Tuning an antibody against a DUF4440 protein

The target is a DUF4440 domain-containing protein from Actinomycetes, possibly just one domain of it. The site the antibody addresses is mostly helical, bordered by a short stretch of strand and a loop.

Target sequence: MRENDEVGQVLELERQLQRAETRRDRSRLVALLADDFVEIGASGVVWTKQSILELLGGESTADGIIEVHDLSGRILDVGVVLVQWTSRRSGRRARRSSIWRRTSDGWELVHHQGTPVVDGPPDRTG

Starting antibody Fv: VH: EVQLVESGGGLVQPGGSLRLSCAASGFTFSNYFIHWVRQAPGKGLEWVASIFAAAGATSYADSVKGRFTISADTSKNTAYLQMNSLRAEDTAVYYCARFKNLTFAYWGQGTLVTVSS VL: DIQMTQSPSSLSASVGDRVTITCRASQSILKLLAWYQQKPGKAPKLLIYSASKLQSGVPSRFSGSRSGTDFTLTISSLQPEDFATYYCQQGLDYPYTFGQGTKVEIK

Modelled complex:
Amino acid sequence: MRENDEVGQVLELERQLQRAETRRDRSRLVALLADDFVEIGASGVVWTKQSILELLGGESTADGIIEVHDLSGRILDVGVVLVQWTSRRSGRRARRSSIWRRTSDGWELVHHQGTPVVDGPPDRTG
Amino acid sequence: EVQLVESGGGLVQPGGSLRLSCAASGFTFSNYFIHWVRQAPGKGLEWVASIFAAAGATSYADSVKGRFTISADTSKNTAYLQMNSLRAEDTAVYYCARFKNLTFAYWGQGTLVTVSS
Amino acid sequence: DIQMTQSPSSLSASVGDRVTITCRASQSILKLLAWYQQKPGKAPKLLIYSASKLQSGVPSRFSGSRSGTDFTLTISSLQPEDFATYYCQQGLDYPYTFGQGTKVEIK
């Protein structure tokens, strides 16, 4: 399998995972998340596949339009892709990293971490 | 060993209030959803509410929404179910439970709530 | 809400019998189906998770299977301690819902 094809596939999956319709699709979420999935949120809260599925199915309204900026990926090993991007929601930014692992049926998300970006100067002179 | 111990059940009149407690041990309390599941006498099981203490995320069954409030005190590893405006149909054994593999793998012993005149 | 229809509501059986209980989901729940055993005055006990996986400490005479949205709990040779009420439960989405139960009684 071509490595560029794999990175492209994974980047598309990362984008899909940010869409509201995917996040409401229980079957799709179960397929995309590894059983050993862990997410470390901006506050330091640790989420598992089970707790993230329970969160997204509940009363939480953490959904919103998540803009995906500077999305890139690179292969760490055979069947392992690191994805990095910057999210923007309601003016707040976070740097994101994800690790995807190949399966027999496609790819699964193993790890996600968001780190909040502290607001910088409003203008850039460079 | 995972343990869940409910308390606070009792007899209450319709329209009254009662607060249940679920004391948890044997796991990192704030990292898991804690659920309440109830069973009316001679009837089946009904999921009631859940909370994830670390994020304050809650969910409720439609049958209790607006009347019941789930909360948690992580310093005490305890979840609470505040039940207001109680009705006869709320009479049940109330279980505290925790998920594993998207199933209720761990249950407490239950506490009986009787709503009767 | 995802409805879980369990059948039969009760059955009578003898020790040594093969017992089959079915549960149908109103929509796809993938394999996210659990089976519980409950004895009077006790909390439910998990037997089967993920439709067919046996919970630790549960005897191998219990098994689960899936065909689409139809799920089956089988007890291959009923023992005296197996007389109880059995419930299925879907774990896909809120509200988590249970079947109405199947009471297995001594014949």

All structures and outcomes here come from computational prediction, and no binding has been measured. Antibody residues carry the prefix H: for the heavy chain or L: for the light chain, while target residues have no prefix. Numbering runs sequentially along each chain.

In the starting model, heavy-chain CDR-H3 holds target Q50 through backbone hydrogen bonds. H:F33 rests against S51, E54 and L55, H:H35 hydrogen-bonds to E54, and CDR-H2 covers the nonpolar V45 and W47. The light chain reaches R26, S27 and V30, as well as E54, G57 and G58. Each round tries one or more swaps on the baseline, meaning the best design so far.

Is this binder improved by L:D93Q and L:Y96K, both in CDR-L3?

Prediction: It appears not; binding worsens. L:D93 forms a salt bridge with target R26, which neutral glutamine cannot replace, while L:Y96 only grazes E54. The lost charge pair is a plausible cause, but the variant cannot be placed reliably and the swaps are not tested separately. The starting design remains the baseline.

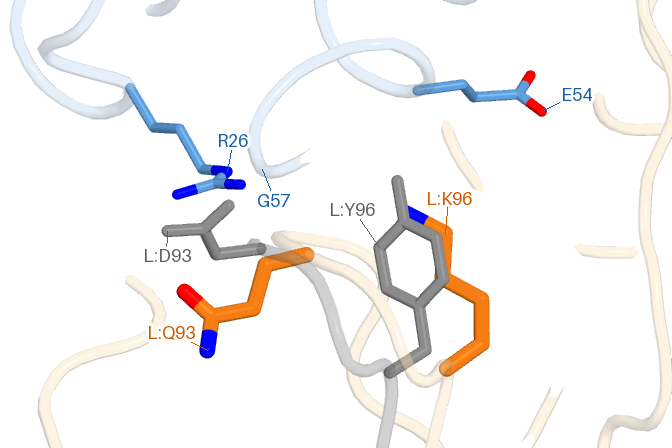
L:D93Q and L:Y96K near target R26, E54 and G57, with old side chains in gray, new ones in orange and target residues in blue. Each close-up shows one of several predicted models, with close polar atoms joined by dashes; some don't hold up in repeat predictions, and the text doesn't count them.

Is the variant with H:L102D, L:L92Y and L:Y94R a poorer binder than the baseline?

Prediction: Yes, a far poorer one. In the baseline, H:L102 of CDR-H3 leans on target Q50 and L53, L:L92 meets R26, and L:Y94 lies across E54, G57 and G58. The variant has no dependable position on the target. Putting charges at two packing positions may be the trouble, and all three swaps are dropped.

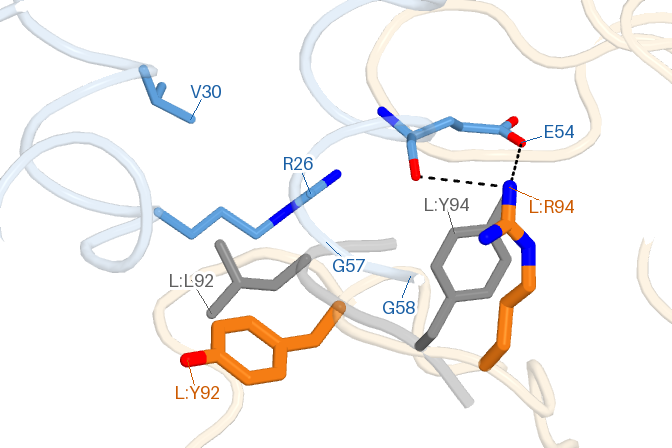
L:Y94R and L:L92Y with target R26, V30, E54, G57 and G58.

Does H:T103A, in CDR-H3, raise binding?

Prediction: It doesn't; binding is about flat. Neither threonine nor alanine keeps up a contact with the target, so there is probably little to gain or lose. The baseline keeps threonine.

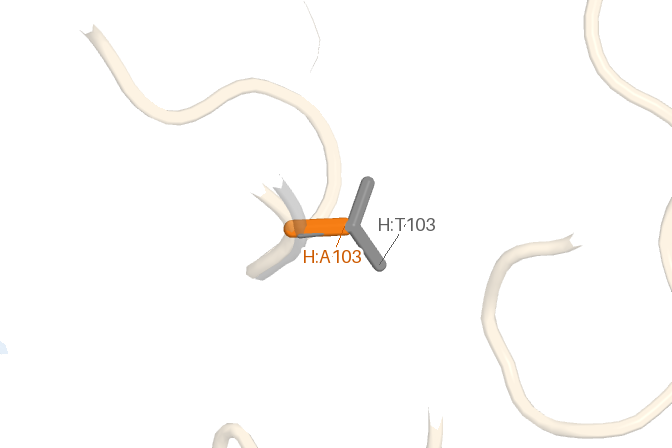
H:T103A, with no target residue near enough to draw.

What happens to binding when the antibody carries H:N31H, H:F99L and L:L32F?

Prediction: Binding probably improves. In CDR-H1, histidine reaches target V46, where asparagine has no lasting contact. In CDR-L1, phenylalanine settles against R26 and V30, where leucine merely brushes V30. In CDR-H3, H:L99 still fits against Q50 and E54, though without the backbone hydrogen bond to Q50.

Some packing is lost elsewhere, between H:L102 and Q50, L:L30 and V30, and L:D93 and R26. The new ring contacts may outweigh those losses, but no single swap can take the credit. All three enter the baseline.

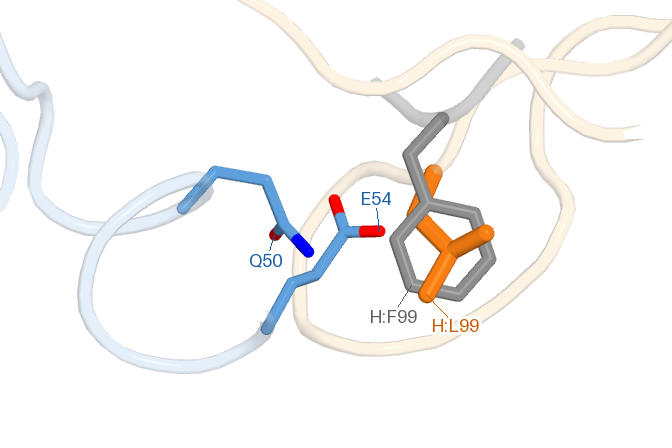
H:F99L beside target Q50 and E54.

Is the binder improved by H:N101K, in CDR-H3?

Prediction: It appears not; little changes. Both residues hydrogen-bond to target Q50 through the backbone, which may be why the side chain can be exchanged. H:L99 loses its packing against Q50 at no evident cost. Asparagine stays.

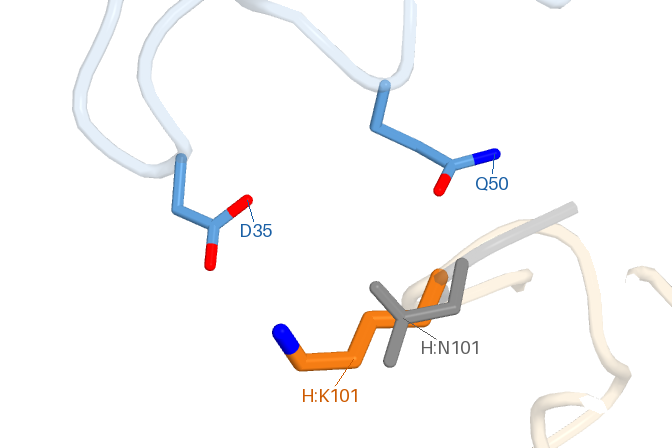
H:N101K with target D35 and Q50.

Is the L:L92F variant a poorer binder than the baseline?

Prediction: Yes, a poorer binder. Like leucine, phenylalanine sits against target R26, and it even adds a backbone hydrogen bond to that residue. The contacts do not explain the decline. Leucine is retained.

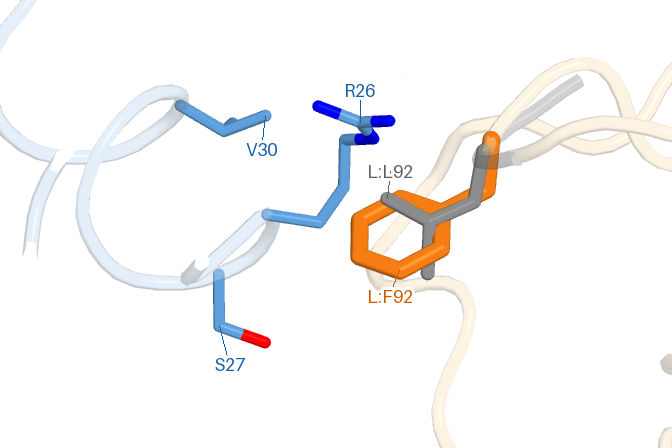
L:L92F near target R26, S27 and V30, with the old binder laid onto the new pose.

Does pairing H:L99Y with H:K100N raise binding?

Prediction: It doesn't; it lowers it sharply. H:L99 nestles against target Q50 and E54, whereas H:K100 hardly reaches Q50. The variant's placement is too uncertain to read new contacts from. A bulky, hydroxyl-bearing ring may fit badly at H:99, although the neighboring swap could contribute. Neither is kept.

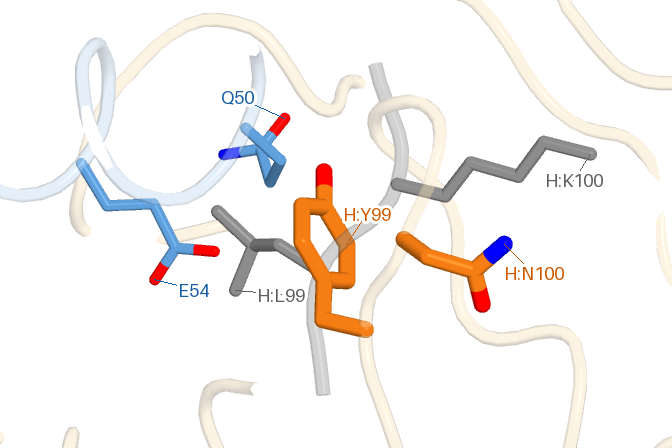
H:L99Y and H:K100N beside target Q50 and E54.

What happens to binding with H:H31Q?

Prediction: Binding probably improves. Glutamine makes less contact with target V46 than histidine does, so the benefit may be indirect. H:L99 regains its backbone hydrogen bond to Q50, L:L30 returns to V30, and L:D93 again lies against R26. Meanwhile, H:L99 loses packing with Q50 and L:F32 with R26. The gain belongs to this lone swap, even if the mechanism is unclear, and H:Q31 joins the baseline.

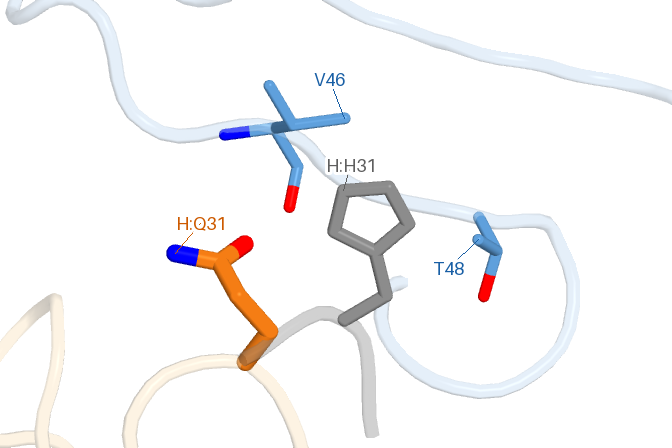
H:H31Q near target V46 and T48.

Is the binder improved by H:L99F, L:F32L and L:Y94F together?

Prediction: It appears not; binding worsens greatly. The first two swaps restore starting residues, with H:F99 against target Q50 and E54 and L:L32 against V30. The third removes the tyrosine hydroxyl, and the ring keeps E54 and G57 but loses G58. H:K100 gains a backbone hydrogen bond to Q50, which does not rescue the variant. The reversions, the missing hydroxyl or both may be responsible. The baseline stands.

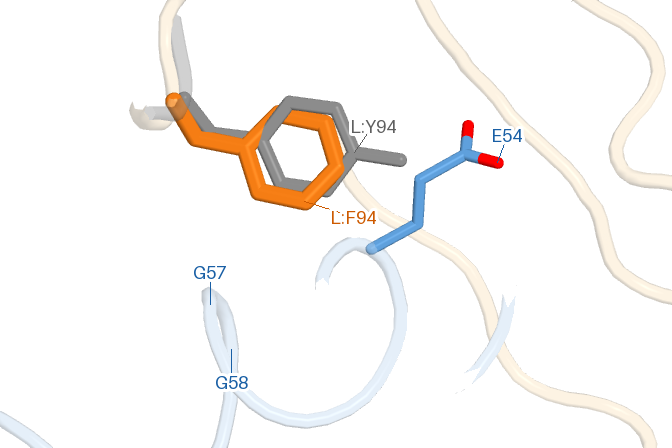
L:Y94F with target E54, G57 and G58.

Is the variant with H:A57I, H:L99Y and H:N101S a poorer binder than the baseline?

Prediction: Yes, much poorer. Isoleucine in CDR-H2 makes fuller contact with target L55 than alanine does, but H:99 and H:101 both lose their backbone hydrogen bonds to Q50. The light chain loses packing at V30, R26 and E54, although L:Y94 gains a backbone bond with G57. A loosened hold on Q50 is a reasonable explanation, and tyrosine at H:99 again accompanies a large drop. None of these swaps carries forward.

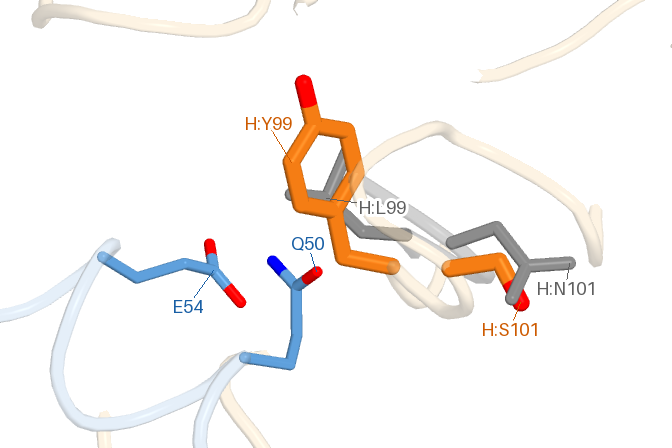
H:L99Y and H:N101S beside target Q50 and E54.

Does L:Y94D raise binding?

Prediction: It doesn't; binding falls steeply. Tyrosine spreads over target E54, G57 and G58, while aspartate only skims the glycines. Glycines leave backbone exposed for a broad ring to cover. A short acid probably forfeits that fit and may also be repelled by E54 and E59. Tyrosine stays.

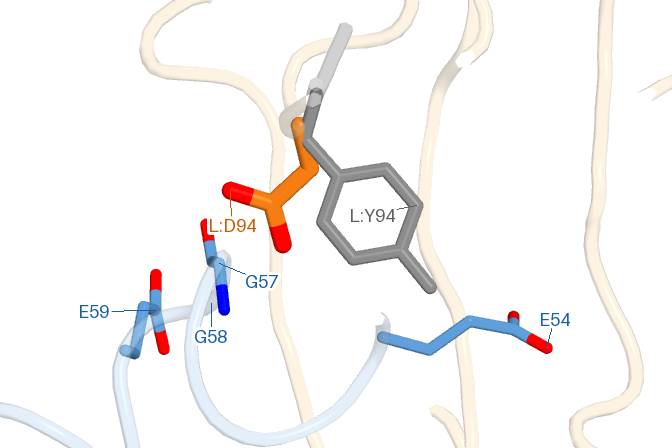
L:Y94D with target E54, G57, G58 and E59.

What happens to binding when the antibody carries H:F33E and H:L102R?

Prediction: Binding probably deteriorates badly. The antibody adopts a different pose. H:33 leaves target S51, E54 and L55 for T48, and H:102 leaves Q50 to lie against W47 and hydrogen-bond to the V46 backbone. Charged side chains seem ill suited to the original contacts, especially a glutamate facing E54. Both swaps are discarded.

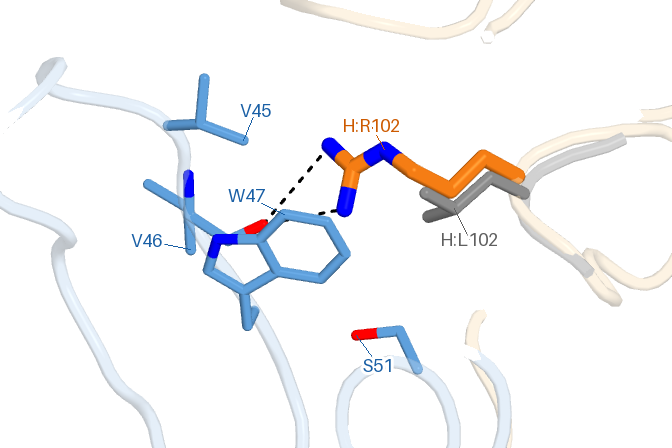
H:L102R near target V45, V46, W47 and S51, with the old binder laid onto the new pose.

Is the binder improved by H:Q31F, H:F52L and L:Y94E?

Prediction: It appears not; binding is far worse. In the baseline, H:Q31 lightly touches target V46, H:F52 of CDR-H2 covers V45, W47 and S51, and L:Y94 covers E54 and the glycines. No trustworthy arrangement emerges for the variant. Given the aspartate result, another acid at L:94 is a likely culprit, though the heavy-chain swaps may add to the loss. The baseline is unchanged.

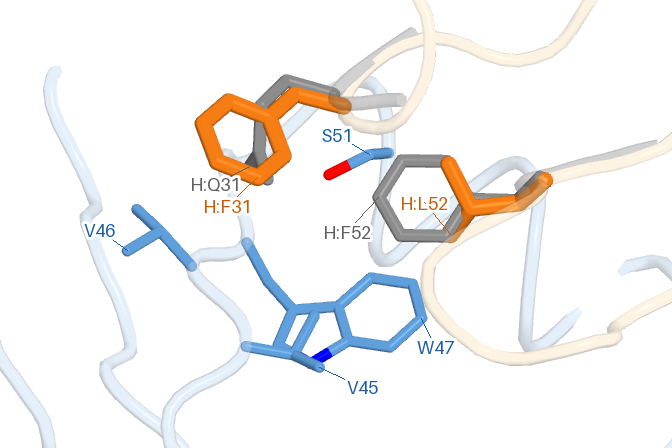
H:F52L and H:Q31F near target V45, V46, W47 and S51, with the variant laid onto the earlier design's pose.

Is the variant with H:F52H and H:L102F a poorer binder than the baseline?

Prediction: No, it is a better binder. H:F102 preserves the backbone hydrogen bond to target Q50 and extends its packing from Q50 alone to K49 and L53 as well. H:H52 keeps W47 but gives up V45 and S51. Nearby, H:L99 regains packing with Q50, while H:F33 loses S51. A larger ring lying on L53 and the hydrocarbon portions of K49 and Q50 could explain the gain, but this round does not separate the swaps. Both are adopted.

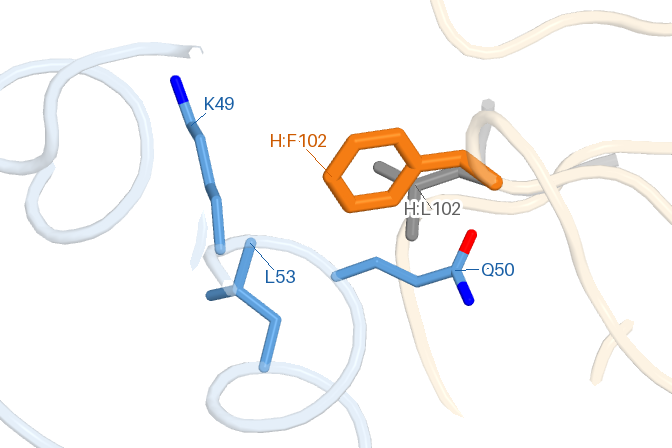
H:L102F with target K49, Q50 and L53.

Does combining H:A55G with L:Y96N raise binding?

Prediction: It doesn't; it lowers it greatly. H:A55 in CDR-H2 rests on target W47, whereas glycine, lacking the methyl group, only brushes V45. Asparagine at L:96 loses tyrosine's faint contact with E54, and H:F33 recovers S51. Lost packing on W47, a more flexible loop or a structural role for L:Y96 could each matter. Neither swap is taken.

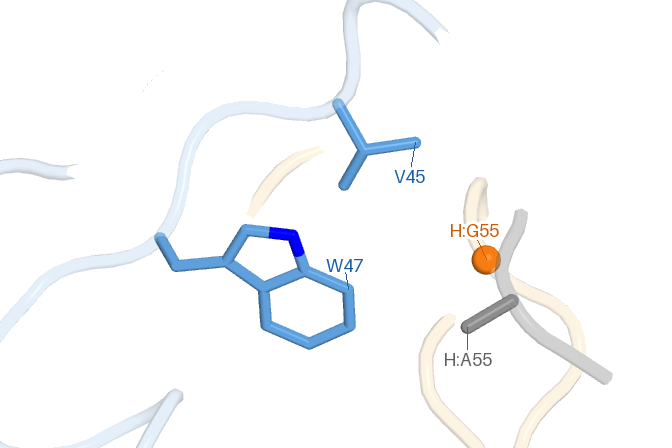
H:A55G near target V45 and W47.

The best design overall is the baseline reached with H:F52H and H:L102F. It differs from the start by H:N31Q, H:F52H, H:F99L, H:L102F and L:L32F, and is predicted to bind far better, with a confidently modelled interface.

Final antibody Fv: VH: EVQLVESGGGLVQPGGSLRLSCAASGFTFSQYFIHWVRQAPGKGLEWVASIHAAAGATSYADSVKGRFTISADTSKNTAYLQMNSLRAEDTAVYYCARLKNFTFAYWGQGTLVTVSS VL: DIQMTQSPSSLSASVGDRVTITCRASQSILKFLAWYQQKPGKAPKLLIYSASKLQSGVPSRFSGSRSGTDFTLTISSLQPEDFATYYCQQGLDYPYTFGQGTKVEIK

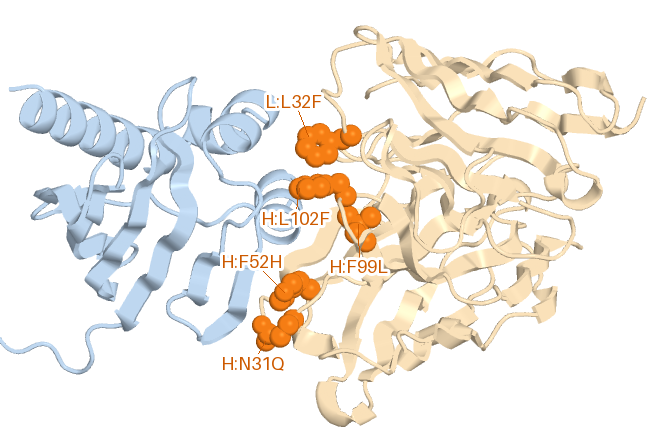
The whole final complex, with the target in pale blue, the antibody in pale orange and side chains that differ from the start as orange spheres.

For this target, the predictions favor a CDR-H3 that holds Q50 with the backbone of H:99, H:101 and H:102 and surrounds it with nonpolar side chains. The preferred combination has leucine at H:99, against Q50 and E54, and phenylalanine at H:102, across K49, Q50 and L53. Target W47 is met by H:F33, H:H52 and the small H:A55, while H:H35 supplies a hydrogen bond to E54. At H:31 glutamine is favored over histidine, and in the final model it touches V45 and hydrogen-bonds to the V46 backbone.

On the light chain, the predictions favor tyrosine at L:94 over E54, G57 and G58, leucine at L:92 and an acid at L:93 for R26, and nonpolar L:L30 and L:F32 around V30.

The clearest things to avoid, each tested alone, are aspartate at L:94 and phenylalanine at L:92. Combined swaps also argue, less directly, against other replacements of L:Y94, tyrosine at H:99, charges at H:33 or H:102, glycine at H:55, and giving up L:D93 or L:Y96.